Fitting a minibinder to programmed cell death protein 6-like

The site on this eukaryotic programmed cell death protein 6-like target mixes aromatic and aliphatic side chains with charged ones, spread over helices and loops. A binder has to cover the greasy parts without stripping water from polar groups for which it offers no partner. The structures and binding effects described here were all computed, and would need confirming by experiment.

The target sequence was: MANQAPPVDDNFLMKVFQQVDKDRSNAINSTELQACLSNGTWEPFNAETVKLMVTMFDRSHKGQLNYDEFKQLWKYIEDWRQCFQSFDKDKSGYINKEELKMALTTFGYQLTDSFYDLLFSKFIKGGQSRIYFDDFIQICVSLQTITAAFRHHDTDSDGVITIKYEDFLKLVFSMR

The starting design, a 76-residue minibinder, was: GSPIEQIGEVFFTFKGKNFELEVYIYKKTKILYLLLINEDEDEPPSKEDLRELLKIIREKYSKEYPDLNIVFLIIQ

Predicted complex (target, then binder):
């Protein structure tokens, strides 16, 4: 679970929702949400992260969120933002490799430097080794999903699994 | 107390386009929310102009509120 976020403020959130909902449909889609969100630079949130988040809270499966679903998404984003900001010590709007290592170690992941090198190689933007807030969400959600799948097969909790080839293919392909 | 409080509202023109900036603070979490609204709803700024504008705003408010974490919400 992400860090603790502020309580929901209906007055502020309704204002934000109404501003984003330009067509007054009482629903916002991933494009409208993405246009609103910034990852700590001027750049919008990465589209795959926004789509993932919309899908998580879209109960009607219409590719859009009503206000109640938007509030749940906002709480989710702010929980992660509080967590991210606790590791972004200089308030630069991004974290480096050491800050990411501190964050994941705090979450209970005991991983080697070679693993962190792999993560950074996947999230390099503009030739710099910087992890922005939307990338951080994506990393954390991906690790949680993979860890849950691993734990399903790790029945004795020793950190070693035996997995059938087809089950491994299913795991890899389900994460795409 | 009130979780998020509006502490400012500024109307301005940047490169021929009209904007409103609403400034909100949540003291408990040390967040400064900057809600940037493009008042010319059918004519969004170019990507480059938006980048320049957000950099200017961030520099101003980070200097004025050095202990707060800045979060932009952009309404186009």
């Amino acid at each position: 679970m992400a860090n603790q976020a502020p309580p929901v403020d209906d007055n502020f959130l309704m204002k934000v929702f109404q501003q984003v909902d330009k067509d007054r449909s009482n629903a916002i889609n991933s494009t409208e949400l993405q246009a609103c969100l910034s990852n700590g630079t001027w750049e919008p949130f990465n589209a795959e992260t926004v789509k993932l988040m919309v899908t998580m809270f879209d109960r009607s499966h219409k590719g859009q969120l009503n206000y109640d679903e938007f509030k749940q998404l906002w709480k989710y984003i702010e929980d992660w933002r509080q967590c991210f900001q606790s590791f972004d010590k200089d308030k630069s709007g991004y974290i480096n490799k050491e800050e990411l290592k501190m964050a994941l170690t705090t979450f209970g992941y005991q991983l080697t430097d070679s693993f962190y090198d792999l993560l950074f190689s996947k999230f390099i933007k503009g030739g710099q080794s910087r992890i922005y807030f939307d990338d951080f969400i994506q990393i954390c959600v991906s690790l949680q999903t993979i860890t849950a799948a691993f734990r399903h097969h790790d029945t004795d909790s020793d950190g070693v699994i035996t997995i059938k080839y087809e089950d491994f293919l299913k795991l890899v392909f389900s994460m795409r | 107390g009130s979780p998020i409080e509006q502490i400012g509202e500024v109307f301005f023109t940047f490169k021929g386009k009209n904007f409103e900036l609403e400034v909100y603070i949540y003291k408990k979490t040390k967040i400064l929310y900057l809600l940037l609204i493009n008042e010319d709803e059918d004519e969004p700024p170019s990507k480059e102009d938006l980048r320049e504008l957000l950099k200017i705003i961030r520099e101003k408010y980070s200097k004025e509120y050095p202990d707060l974490n800045i979060v932009f919400l952009i309404i186009q």

Each variant was built on the current lead, initially this design, and compared with it. The first combined D67N and I75E. In a binder loop, Asp67 made a backbone hydrogen bond to target Lys91, while Ile75, on the fourth strand, lay against target Gln19. Carrying both changes, the binder was predicted to be far weaker. It could not be placed reliably on the target, so there were no new contacts to read. A carboxylate in place of a packed isoleucine may have been costly, but neither change was tested alone.

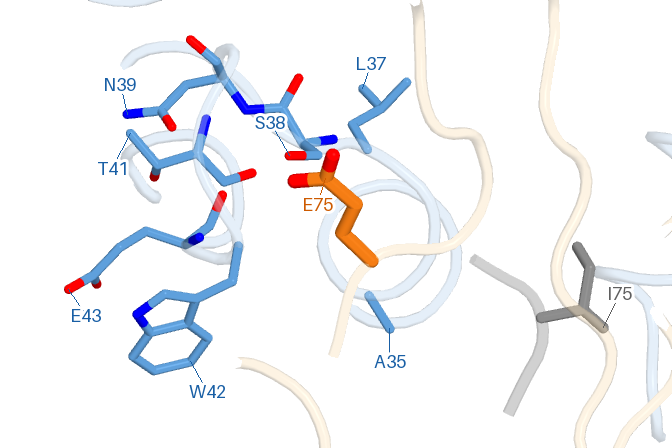
I75E laid onto the earlier design's pose, with the old side chain gray, the new one orange and target residues, including Ala35, Leu37, Ser38 and Trp42, blue. In every panel, a dashed line is a polar contact in that particular model; the text follows the consensus of the predictions, so the two can differ.

Next came Y26Q, L68Y and Q76N. Binder Tyr26, on the second strand, rested on target Pro6. In the binder's loops, Leu68 only grazed target Lys91, and Gln76 target Lys22 and Ala35. The changes seemed to leave predicted affinity where it was, and were not kept. Gln26 made little contact, Tyr68 stayed peripheral, and Asn76 gained a backbone hydrogen bond to target Lys22, while binder Leu73 came off target Cys36. Small gains and losses may have cancelled.

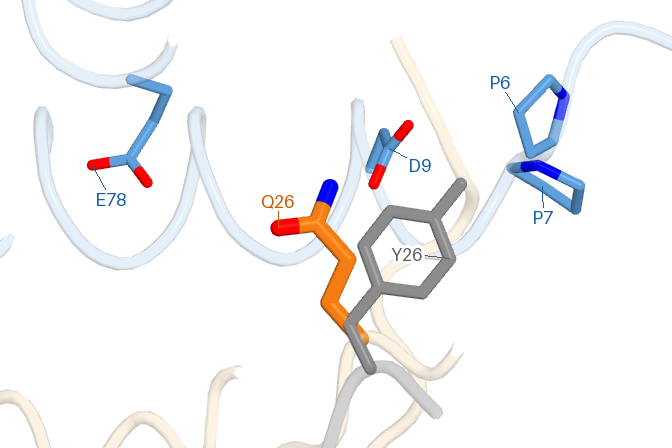
Y26Q beside target Pro6, Pro7, Asp9 and Glu78.

Another variant brought together Y24F, R51E and D67M. Binder Tyr24, on the second strand, touched target Phe12; Arg51, on the helix, lay against target Trp42; and Asp67 had its backbone bond to target Lys91. The computed verdict was a severely impaired binder, with no trustworthy pose. Reversing a charge near target Glu43 could have caused repulsion, although the other changes may have contributed.

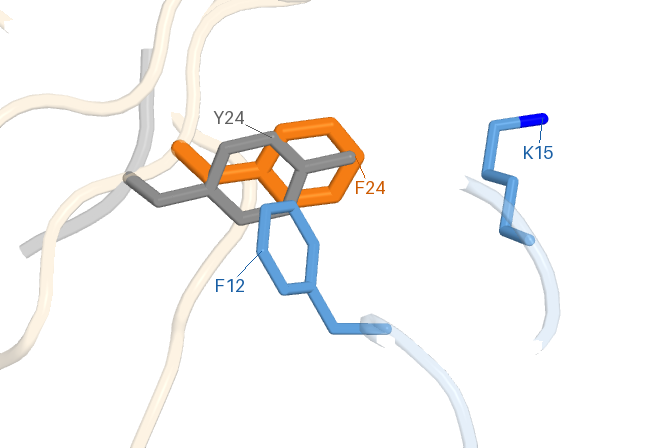
Y24F with target Phe12 and Lys15.

R58H replaced an arginine on the binder helix that hydrogen-bonded to the backbone of target Gly40. Compared with the current lead, it produced tighter predicted binding and was carried forward. His58 settled against target Trp42, and elsewhere binder Ser2 gained a hydrogen bond to target Asp9 and binder Arg51 a salt bridge to target Glu43. The compact ring probably suited the indole better than a long, flexible arginine did, though some benefit may have been indirect.

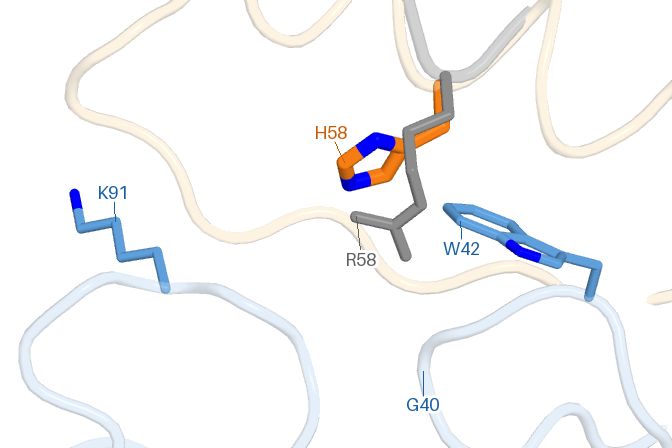
R58H with target Gly40, Trp42 and Lys91.

R51N then altered the binder arginine that both touched target Trp42 and paired with Glu43. With this change, the binder was expected to be weaker than the current lead. Asn51 still reached the tryptophan, but a short, neutral amide cannot form a salt bridge, and that loss was the likely cost.

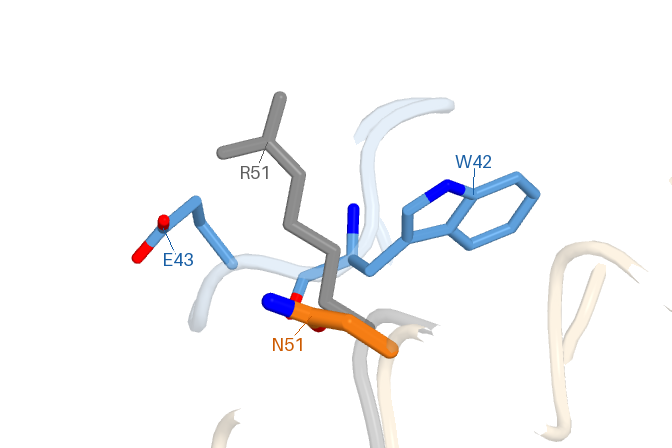
R51N beside target Trp42 and Glu43.

Y33V was paired with K55Y. Binder Tyr33, on the third strand, contacted target Phe12 and Trp74 and hydrogen-bonded to Glu78, while Lys55 on the binder helix leaned on target Trp42. The pair appeared to leave modelled affinity far lower, and no dependable complex emerged. Valine has neither the reach nor the hydroxyl of tyrosine, which made Y33V a plausible culprit, but its effect could not be separated from that of K55Y.

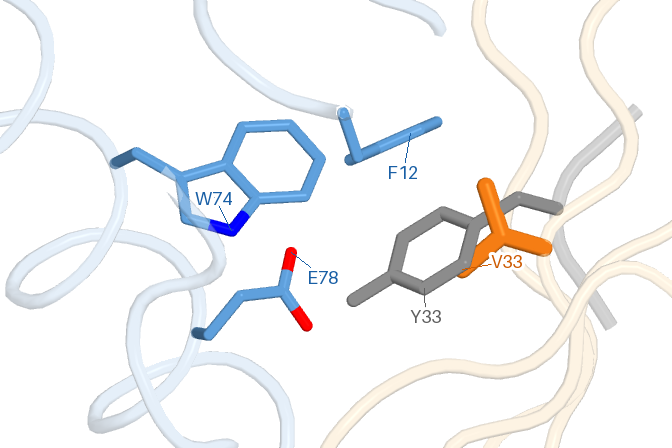
Y33V with target Phe12, Trp74 and Glu78.

K47Q changed a lysine on the binder helix that had no consistent target contact in the current lead. The prediction was an equivalent binder, and the lysine stayed. Gln47 hydrogen-bonded to target Glu43 and the backbone of Trp42, perhaps merely replacing bonds those groups already made to water.

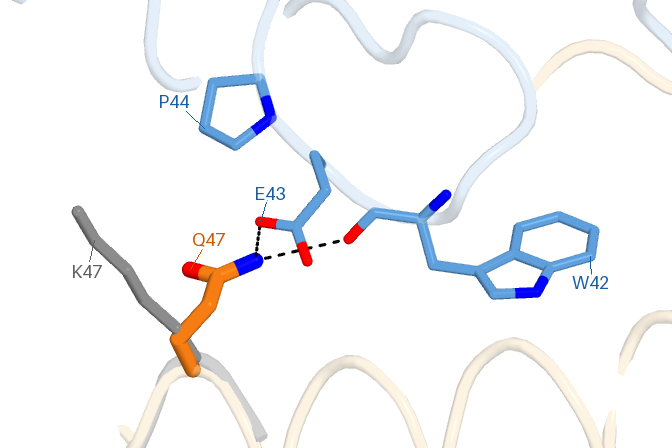
K47Q near target Trp42, Glu43 and Pro44.

E22L, Y26H and L73F all fell on the binder's strands. Glu22 formed a salt bridge with target Lys15, Tyr26 now just brushed target Pro7, and Leu73 sat among target Phe12, Cys36 and Trp74. Against the current lead, the set produced much looser computed binding. Leu22 gave up the salt bridge, His26 hardly reached target Pro6, and Phe73 exchanged target Cys36 for Val16. New contacts from binder Leu35 to target Phe12 and binder Asn69 to target Gln85 did not compensate. The lost charge pair and the extra bulk at position 73 were both reasonable suspects.

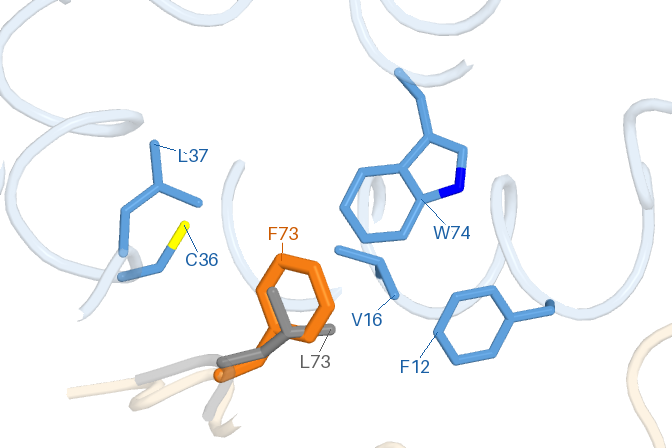
L73F among target Phe12, Val16, Cys36, Leu37 and Trp74.

L54Q and N69Y came together. On the binder helix, Leu54 lay against target Trp42, and on the fourth strand Asn69 touched target Gln85. Carrying these changes, the binder was predicted to be stronger, and it became the current lead. Gln54 kept the tryptophan contact while hydrogen-bonding to that residue's backbone and to target Ser38. Tyr69 stretched across target Gln85, Asp88 and Lys91, with a hydrogen bond to Asp88. Binder Leu35 and Leu73 picked up target Phe12 and Val16, respectively, while binder Asp67 lost its backbone bond. Both new side chains combined packing with polar bonding, and either could have driven the gain.

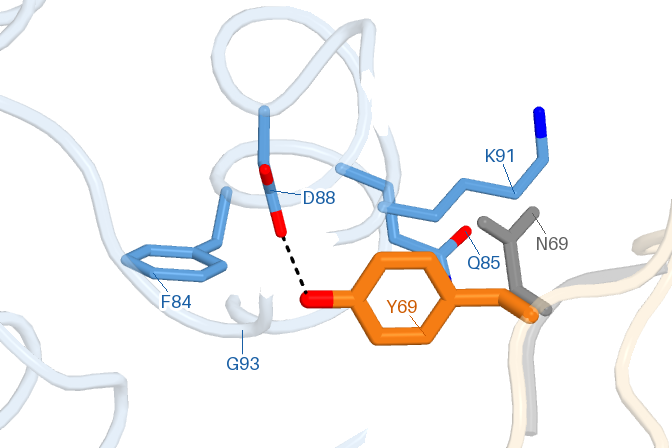
N69Y with target Phe84, Gln85, Asp88 and Lys91.

I74L swapped isomers on the fourth strand, where binder Ile74 touched target Cys36 and shared a main-chain hydrogen bond with it. This seemed to leave predicted affinity lower. Leu74 kept both interactions, so the contacts did not explain the loss. Possibly the beta-branched isoleucine held the strand in shape better.

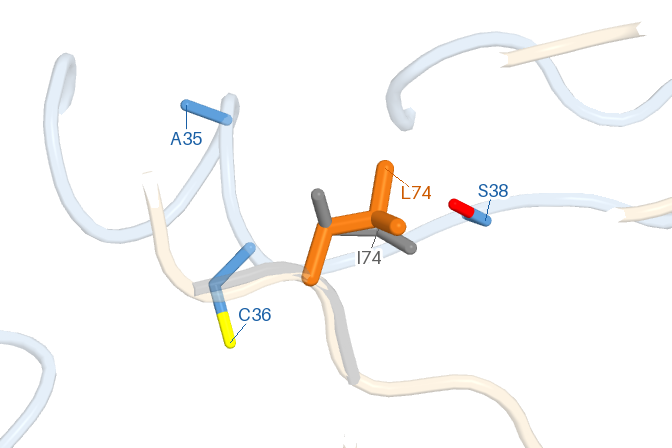
I74L beside target Ala35, Cys36 and Ser38.

P3L, I4V and D67E altered the binder's loops. Pro3 touched target Asp9; Ile4 contacted target Asp9 and Phe12, with a backbone hydrogen bond to the aspartate; and Asp67 only skimmed target Lys91. The modelled verdict was an improved binder, and all three changes were kept. Leu3 reached target Pro7 and added its own backbone bond to Asp9. Val4 preserved the isoleucine's contacts and Glu67 remained marginal, while binder Leu73 lost touch with target Phe12. Replacing proline frees a backbone NH, an attractive explanation, although no variant isolated it.

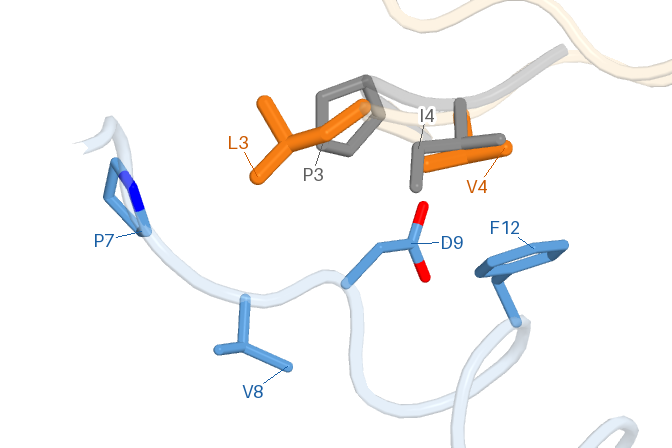
I4V and P3L with target Pro7, Val8, Asp9 and Phe12.

K47Q and Q76N were then combined. Binder Lys47 still lacked a steady partner, and Gln76 now made a backbone hydrogen bond to target Lys22. Compared with the current lead, the pair produced equivalent predicted binding and was set aside. Gln47 bonded to target Glu43 and the Trp42 backbone and lay against Glu43 and Pro44, while Asn76 retained the terminal bond. The added contacts apparently brought little net benefit.

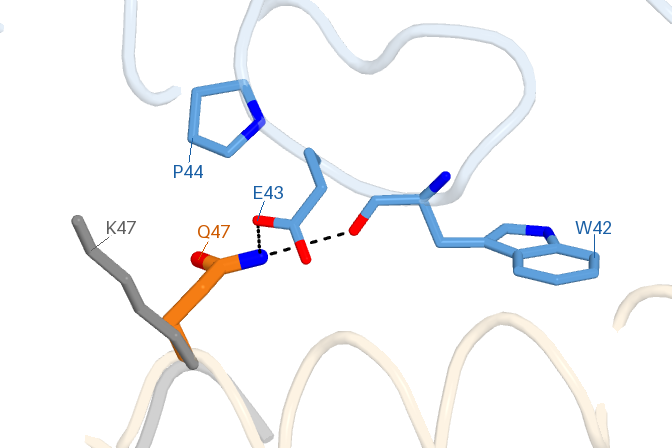
K47Q with target Trp42, Glu43 and Pro44.

Q76N alone shortened the binder's terminal residue, which was bonded to target Lys22. Carrying it, the binder was expected to be about as strong as the current lead, and the glutamine stayed. The bond survived, presumably because a backbone interaction depends little on side-chain length.

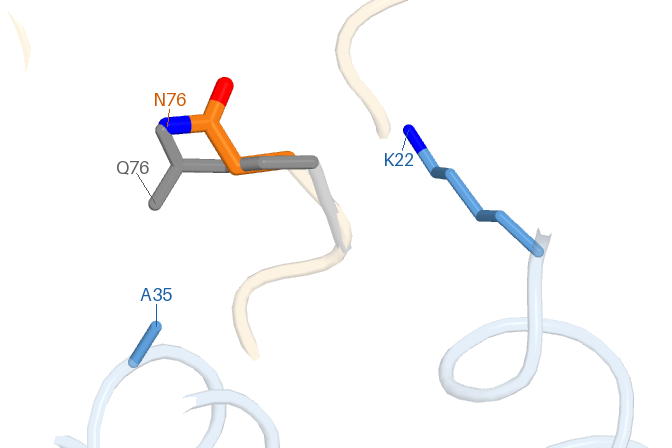
Q76N near target Lys22 and Ala35.

K47Q was also tried alone on this lead, replacing the binder's unengaged lysine. It appeared to leave computed affinity where it was, and was not adopted. Gln47 again engaged target Trp42, Glu43 and Pro44, which suggested that these contacts only repaid the cost of displacing water and ordering a side chain.

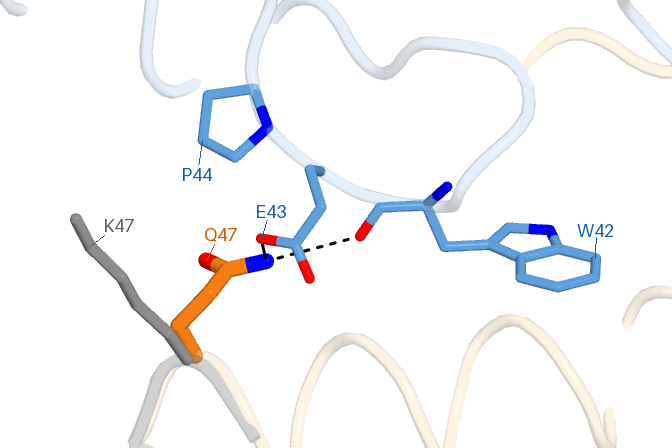
K47Q beside the target loop residues Trp42, Glu43 and Pro44.

F72L and L73F exchanged neighbours on the fourth strand. Binder Phe72 rested on target Trp42, and Leu73 on target Val16, Cys36 and Trp74. The predicted result was a greatly impaired binder. Leu72 left the tryptophan and scarcely reached target Cys36 and Ser38, Phe73 lost Cys36, and binder Gln54 lost its bond to Ser38. Uncovering the indole or crowding position 73 could each have been responsible. Losing the Cys36 contact alone seemed insufficient, since the second variant had tolerated that.

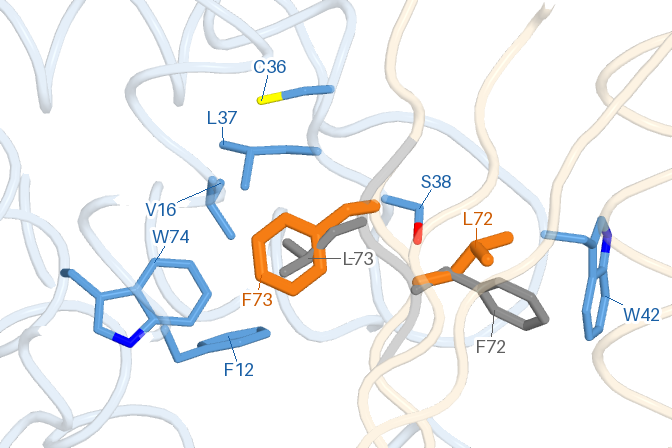
L73F and F72L among target Phe12, Val16, Cys36, Ser38, Trp42 and Trp74.

L35M changed a leucine on the binder's third strand that touched target Phe12. Set against the current lead, it gave equivalent modelled binding and was not kept. Met35 contacted target Val16 instead, apparently an even trade between hydrophobic partners.

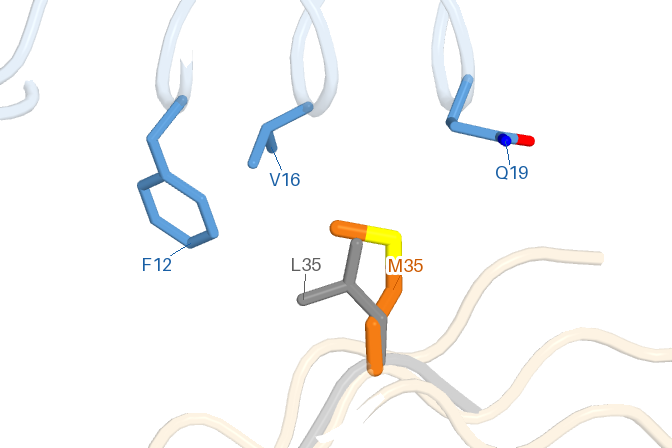
L35M with target Phe12, Val16 and Gln19.

The best design overall carried P3L, I4V, L54Q, R58H, D67E and N69Y. It was predicted to bind far better than the starting design, with a confidently modelled interface.

Its sequence was: GSLVEQIGEVFFTFKGKNFELEVYIYKKTKILYLLLINEDEDEPPSKEDLRELQKIIHEKYSKEYPELYIVFLIIQ

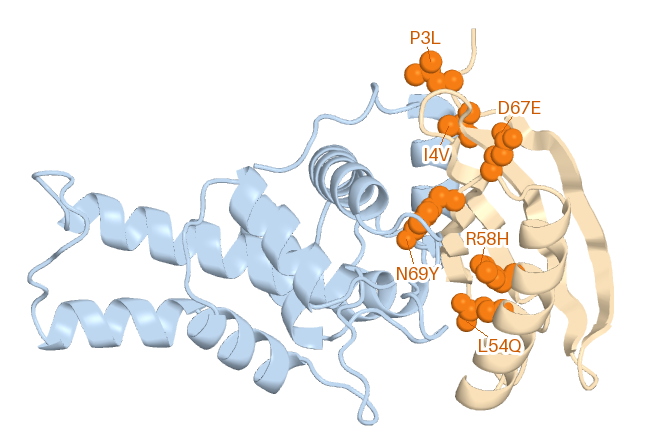
The whole final complex, with the target pale blue, the binder pale orange and the side chains that differ from the start as orange spheres.

Taken together, the predictions favored a binder that covers target Phe12, Val16 and Trp74 with Tyr24, Tyr33, Leu35 and Leu73, and presents a strand to the backbone of target Cys36, with isoleucine preferred to leucine at binder position 74. They also favored surrounding target Trp42 with the binder's His58 and Phe72 rings and the long side chains of Arg51, Gln54 and Lys55. Around these patches, the preferred design matched polar groups: binder Arg51 to target Glu43, Glu22 to target Lys15, Tyr33 to target Glu78, Gln54 to target Ser38, Tyr69 to target Asp88, and the backbone of residues 3 and 4 to target Asp9.

The predictions argued against removing the positive charge at binder position 51. With less certainty, because the changes came in groups, they also disfavored phenylalanine at 73, smaller side chains at 33 and 72, loss of the acid at 22 and a new acid at 75. Glutamine at 47, asparagine at 76 and methionine at 35 were tolerated, but offered no predicted advantage.